Side-chain replacements in a nanobody against ribosome-binding factor A

The target is ribosome-binding factor A from Candidatus Moranbacteria, possibly a single domain of it: MRITKVNELLRKLLGEIMEREMSLKPGVFITIAKVDTSRDLRYTRMFISVFPEQEAHYVSETLKKELAKIQKHLYSKLHMKPMPKISFEIDKTAEEADKVEKILKELF

The starting nanobody is: QVQLVESGGGLVQPGRSLRLSCAASGYDFRYNSMAWYRQAPGKQRELVASIAFNGGTNYADSVKGRFTISRDNGKNTVYLQMNSLKPEDTAVYYCNVRYLGYWGQGTQVTVSS

The two are predicted to dock like this:
């Protein structure tokens, strides 16, 4: 299976699992911005957009608490080998993305 | 392949109404919450309304009482009825599959006084 198809499969599964497993306080919304899986299929990072942006810390802490349960649910649904271990990263704001882009330009 | 196709945007006078539609395919629509977001030039994309797979709705304070989100699982379509439109509602409106992170192309709504 090609990595792009693996990423799309994982995006769908993770989104559906989060729909069932996540309990966020009212007014806080998250969505998957991107899913990246390592070439050896052992690791998958999901990038999470948070709305409103000010709730990024709350979401980060909530995902840390729920990640093991999400991981376990994913393993019950997945038939690929190896099975990827899930991590997450909060997607950056436009302002923070500009800072990171500036740093990257200085390195390259 | 997941596709979300928004329609129904346009130019309208303040106080008028528009109805947006989002036709969805390529995933299990019945099992996923849907949302409408909007983005005005130079501003962050913001949630307007959401509808859970089980029917529960949520609205931004700025649109409560004026906008209504609904879904038709038989047509795989989510709607946004926008009444009493104001110039502040001018934005590109995007349909979204809440957790899955799929987005439509957006439809422009312009409310000009």
């Amino acid at each position: 299976m090609r990595i792009t198809k693996v990423n799309e499969l994982l995006r769908k599964l993770l989104g559906e699992i989060m729909e069932r497993e996540m309990s966020l306080k009212p007014g806080v919304f998250i969505t998957i911005a991107k899913v990246d899986t390592s070439r050896d299929l052992r690791y998958t990072r999901m990038f999470i957009s948070v709305f409103p942006e000010q709730e990024a810390h709350y979401v980060s802490e909530t995902l840390k608490k729920e990640l093991a349960k999400i991981q376990k649910h994913l393993y019950s649904k997945l038939h690929m080998k190896p099975m990827p271990k899930i991590s997450f990263e909060i997607d950056k704001t436009a302002e923070e993305a500009d800072k990171v882009e500036k740093i990257l330009k200085e390195l390259f | 392949q997941v596709q979300l196709v928004e329609s129904g945007g346009g130019l309208v006078q303040p106080g008028r109404s528009l109805r947006l539609s989002c036709a969805a395919s390529g995933y299990d629509f019945r099992y996923n919450s849907m949302a409408w977001y909007r983005q005005a030039p130079g501003k962050q994309r913001e949630l307007v309304a959401s509808i859970a797979f089980n029917g529960g709705t949520n609205y931004a304070d700025s649109v409560k009482g004026r906008f209504t989100i609904s879904r038709d699982n038989g047509k795989n379509t989510v709607y946004l009825q926008m009444n009493s439109l104001k110039p502040e509602d001018t934005a590109v409106y995007y349909c979204n599959v809440r957790y899955l992170g799929y987005w439509g192309q957006g439809t422009q709504v312009t409310v000009s006084s």

The site combines a helix, running through the target's E8, R11, K12, G15, E16 and E19, with strands carrying its F29, I30, T31, I32 and F51. The nanobody's CDR3 lies across both, CDR1 hydrogen-bonds to the helix, and CDR2 and the framework cover the target's phenylalanines. Numbering is sequential along each chain, without an antibody scheme. All structures and effects here are computed, with designs judged by interface scores rather than by experiment.

Trial 1 makes the replacements G26->S in CDR1 and Y99->F in CDR3, and is far inferior to the starting design by the score. No reliable pose emerges. The nanobody's G26 hydrogen-bonds through its backbone to target K12, while its Y99 rests against target G15, M18, E19, M22 and I30. Serine may restrict a backbone that needs glycine's freedom, or the tyrosine hydroxyl may matter.

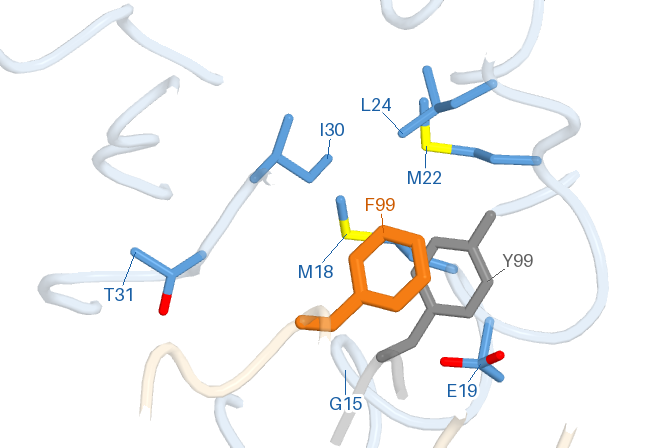
Y99->F beside target G15, M18, E19, M22 and I30, with the old side chain gray, the new one orange and target residues blue. Here and below, any dashes link polar atoms that lie close in one sampled model; the description keeps to bonds found in a majority of the models.

Trial 2 pairs N58->Y in CDR2 with Y99->W, and the modelled interaction gets much stronger. Y58 keeps the contact with target F29 and adds target G27. W99 retains the tyrosine's packing and backbone hydrogen bond to target I32, and also reaches target L24. Both larger side chains plausibly bury more nonpolar surface, though their shares cannot be separated. Elsewhere, the nanobody's Y31 backbone and N32 gain hydrogen bonds to target R20 and E16 respectively, and its F53 meets R20, while its L100 leaves E16. This becomes the best design so far.

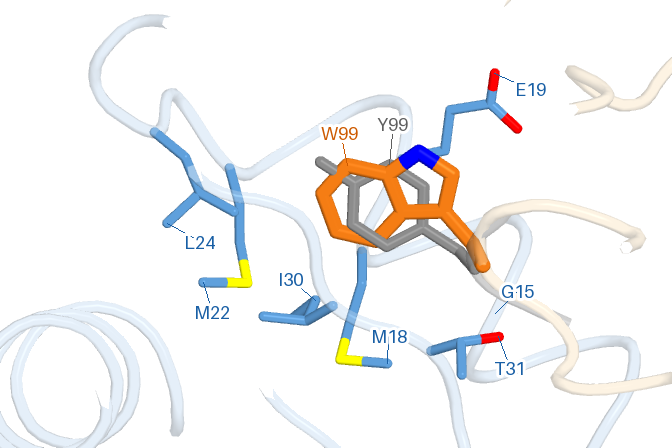
Y99->W among target G15, M18, E19, M22, L24 and I30.

Trial 3, R30->S with Y31->F in CDR1, is predicted to be very harmful. Neither residue at position 30 touches the target steadily, and F31 preserves the backbone hydrogen bond to target R20. The losses are distant: nanobody Q44 and W103 stop packing on target E53 and F51, and nanobody V97 loses a backbone hydrogen bond to target T31. The local contacts do not explain this.

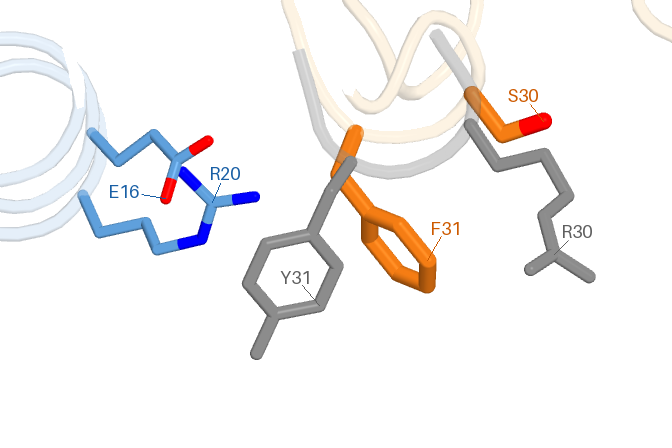
Y31->F and R30->S, with target E16 and R20.

Trial 4 combines S33->R, Y58->D, N96->D and Y102->D, and is expected to reduce affinity greatly. The complex cannot be placed with confidence. The nanobody's S33 and N96 hydrogen-bond to target E19 and T31 respectively, and its two tyrosines cover target F29 and R11. Aspartates probably replace that ring packing poorly, and arginine may be too long for the serine's place.

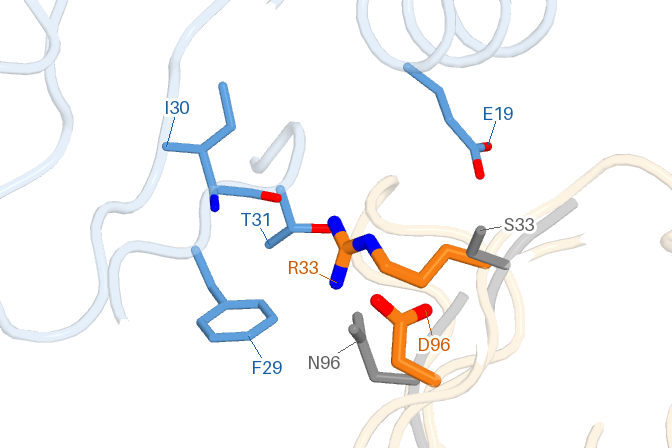
S33->R and N96->D laid onto the earlier pose, with target E19, F29, I30 and T31.

With G26->Q and S33->N, trial 5 is far inferior by the score and yields no dependable pose. Both CDR1 positions hold the helix, at target K12 and E19. Asparagine can still donate a hydrogen bond, so the difficulty may be its geometry, or the loss of glycine's flexibility.

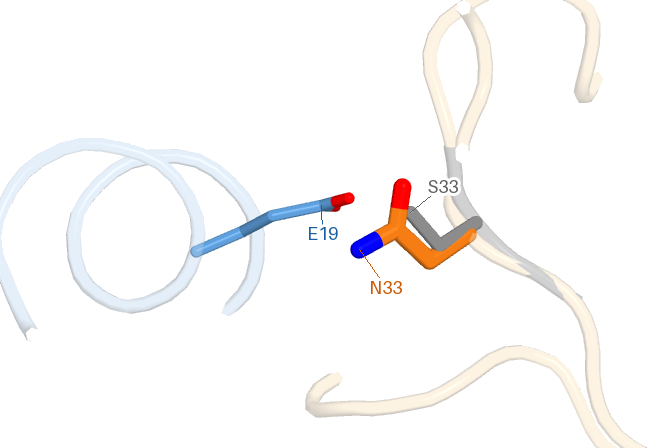
S33->N laid onto the earlier pose, beside target E19.

In trial 6, N32->S and W99->N are predicted to be strongly deleterious, leaving the binding mode uncertain. Serine may be too short to reproduce the hydrogen bond from N32 to target E16. A small polar asparagine also seems ill suited to the methionines and isoleucine that W99 covers on the target.

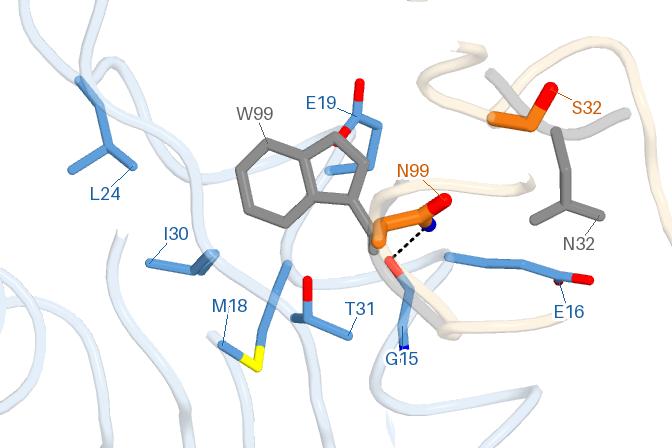
W99->N and N32->S, with target G15, E16, M18, E19, L24 and I30.

Trial 7 introduces S50->Y and Y102->N, and the modelled interaction gets much weaker, with no trustworthy pose. The nanobody's S50 already touches target F29, so a tyrosine may crowd it. Asparagine at 102 gives up the ring that lies along target R11.

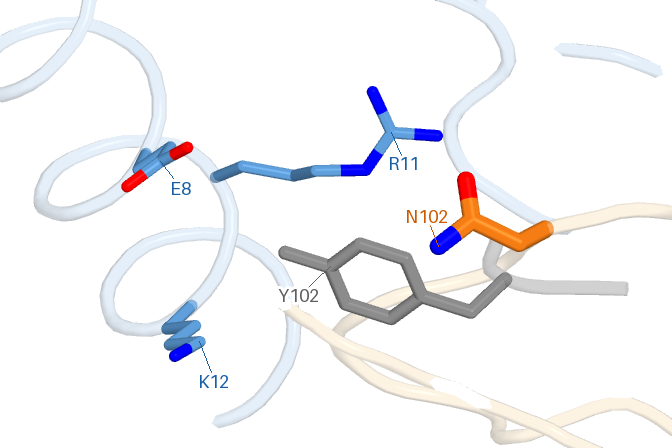
Y102->N laid onto the earlier pose, with target E8, R11 and K12.

Trial 8 brings together R30->S, S50->T, G56->I and R98->Q, and is superior by the score. Q98 keeps the arginine's packing on target F29 and backbone hydrogen bond to target T31, and adds a hydrogen bond to the backbone of target I30. A neutral amide suits an exposed strand edge, and T50 offers F29 an extra methyl group. Positions 30 and 56 make no lasting contact, and nanobody V97 loses its backbone bond to T31. No single replacement can be credited, but the tolerance of S30 here points toward Y31->F as the problem in trial 3. All four carry forward into the best design so far.

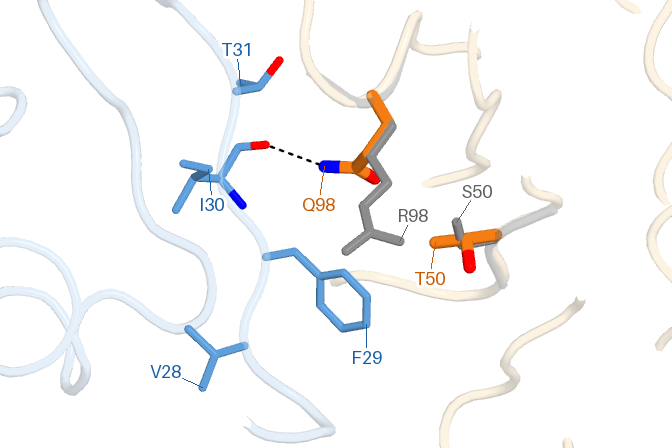
R98->Q and S50->T beside target V28, F29, I30 and T31.

Trial 9, comprising Y31->L, N32->Y, S33->F and Y58->I, is predicted to be very harmful and gives no convincing pose. The original CDR1 residues hydrogen-bond to target R20, E16 and E19. Bulkier, less polar side chains probably fit this charged face badly, while isoleucine removes the ring over target G27 and F29.

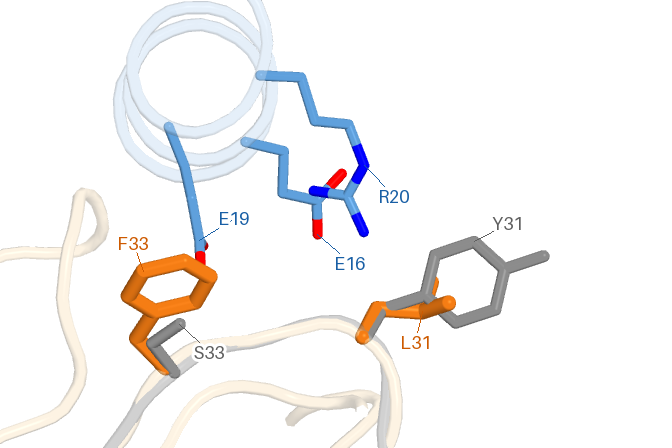
Y31->L and S33->F laid onto the earlier pose, with target E16, E19 and R20.

Y58->S and L100->V, in trial 10, are expected to reduce affinity sharply. The pose is unresolved. Both shorten a packing side chain, one against target G27 and F29, the other against target K12 and G15. Glycine leaves a hollow on the helix that leucine may fill better than valine.

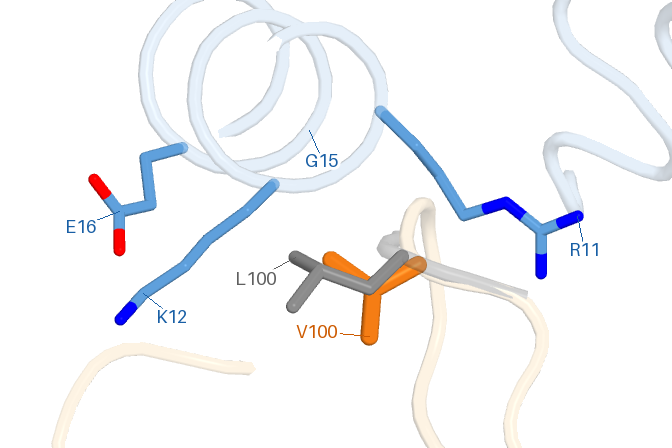
L100->V beside target R11, K12, G15 and E16.

Trial 11 makes the conservative replacements Y31->F, T50->V, Y58->L and L100->I, and is far inferior by the score. V50 and L58 still touch target F29, but L58 misses target G27. I100 keeps the leucine's contacts and adds packing on target R11. F31 packs on target R20 without the backbone hydrogen bond, and nanobody G26 and N32 lose their bonds to target K12 and E16. The loosened grip of CDR1 is a plausible cause.

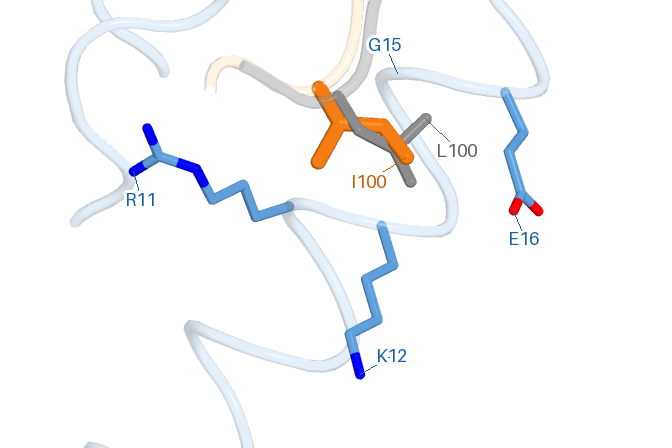
L100->I beside target R11, K12, G15 and E16.

In trial 12, Y31->N and S33->N make the modelled interaction much weaker, and no pose is well supported. These positions bond to target R20 and E19, and staying polar is apparently not enough. S33->N also featured in trial 5, though again with another change.

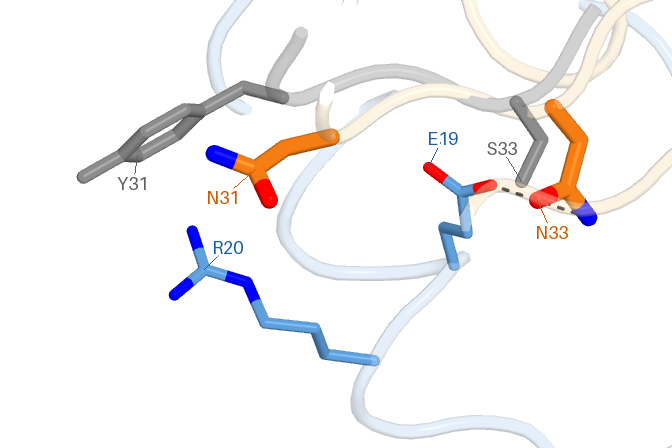
Y31->N and S33->N, with target E19 and R20.

Trial 13 restores two starting residues through Q98->R and W99->Y, which is predicted to be strongly deleterious. It removes the glutamine that bonds to target I30 and shrinks the ring against target M18 and M22. That fits a contribution from one or both, but does not explain why no credible pose remains, since the starting design docks with this pair.

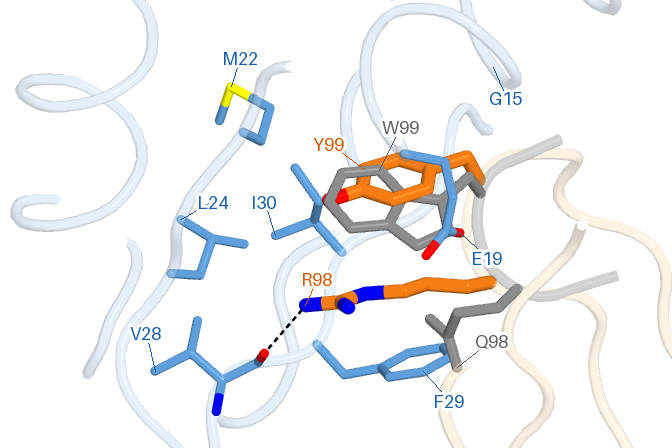
W99->Y and Q98->R, with target G15, E19, M22, F29 and I30.

Trial 14 tests Y31->I, S33->R, F53->L and L100->K, and is expected to reduce affinity greatly, without a settled pose. The nanobody gives up the F53 ring on target E19 and R20, along with the serine hydroxyl that bonds to E19. Lysine at 100 would also bring positive charge beside target R11 and K12, where repulsion is likely.

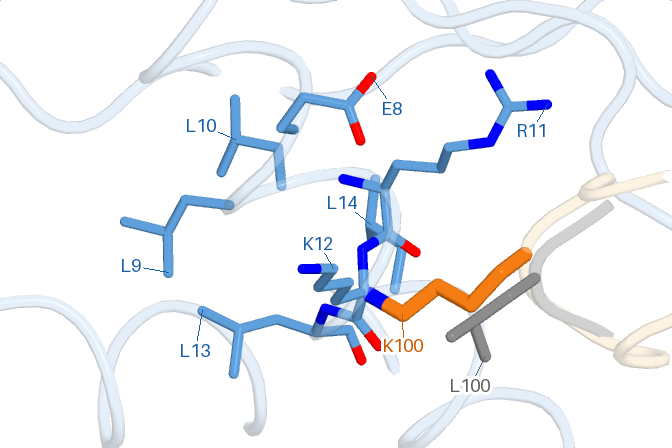
L100->K laid onto the earlier pose, with the target stretch from E8 to L14.

For trial 15 the replacements are S33->A, F53->Y, V97->T and G101->F, and the result is far inferior by the score. The docking is again uncertain. Alanine cannot make the side-chain bond to target E19. The nanobody's G101 bonds through its backbone to target R11 and T31, probably leaving little room for a ring. F53->Y and V97->T look milder, and V97 only grazes T31.

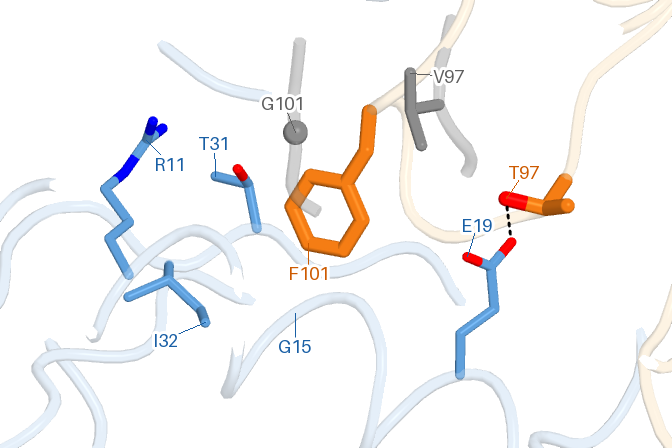
G101->F and V97->T, with target R11, G15, E19, T31 and I32.

Trial 16, N32->F with S33->K, is predicted to be very harmful and produces no reliable complex. Phenylalanine cannot replace the side-chain hydrogen bond to target E16. Lysine complements target E19 in charge, but may overshoot a glutamate that serine already reaches.

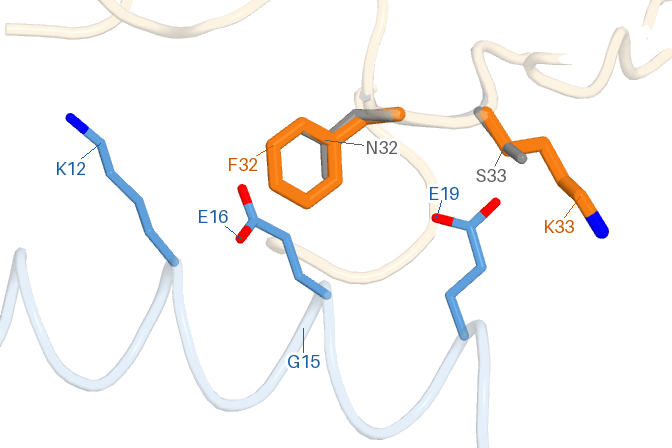
N32->F and S33->K laid onto the earlier pose, with target K12, G15, E16 and E19.

Trial 17 applies G26->M, Y31->N, S33->R and Y58->E, and the modelled interaction gets much weaker. R33 forms a salt bridge with target E19, N31 hydrogen-bonds to target R20, and E58 bonds to the backbone of target G27 while leaving F29. The pose shifts, however. M26 loses the bond to target K12, and nanobody N32, Y37 and Q44 lose their respective hydrogen bond to target E16, packing on F51 and hydrogen bond to E53. The nanobody's D28 also approaches the like-charged target E16. The new polar contacts seem not to repay these costs.

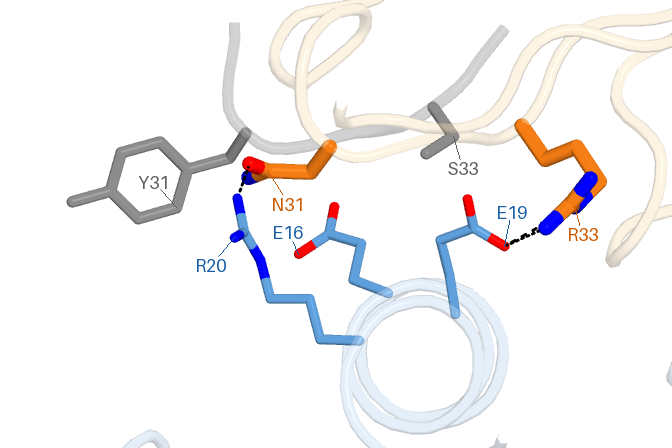
Y31->N and S33->R, with target E16, E19 and R20.

The best design overall comes from trial 8 and carries R30->S, S50->T, G56->I, N58->Y, R98->Q and Y99->W. It is far superior to the start by the score, and its interface is confidently predicted: QVQLVESGGGLVQPGRSLRLSCAASGYDFSYNSMAWYRQAPGKQRELVATIAFNGITYYADSVKGRFTISRDNGKNTVYLQMNSLKPEDTAVYYCNVQWLGYWGQGTQVTVSS

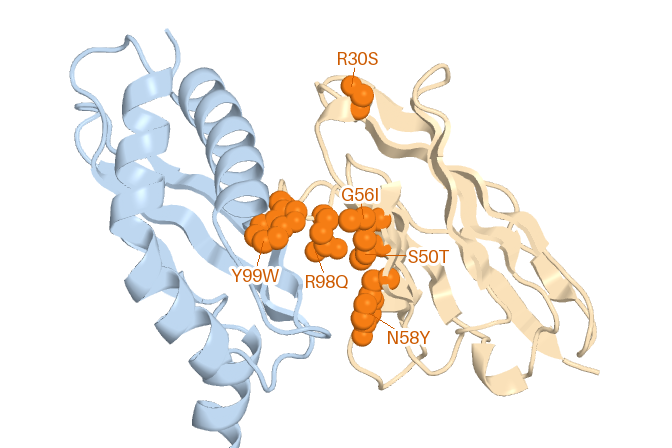
The final complex, with the target pale blue, the nanobody pale orange and side chains that differ from the start as orange spheres.

The predictions favor a CDR3 that bridges the target's helix and strand: a neutral amide at 98 for the backbone of target I30, tryptophan at 99 against target M18, M22 and I30, leucine at 100 over target G15, glycine at 101, and tyrosine at 102 along target R11. Around target F29 they favor a small residue at nanobody position 50 and tyrosine at 58, with framework Y37 and W103 covering target F51. On the charged helix they favor keeping the nanobody's G26, Y31, N32, S33 and F53.

The changes to avoid are smaller side chains at 58 and 99, bulk at 26, 32 and 101, and trading the short hydrogen bond at 33 for a long charged side chain. Every variant that replaces S33 fares much worse in the models, including one with a salt bridge. Since replacements always come in groups, these preferences remain inferences about individual positions.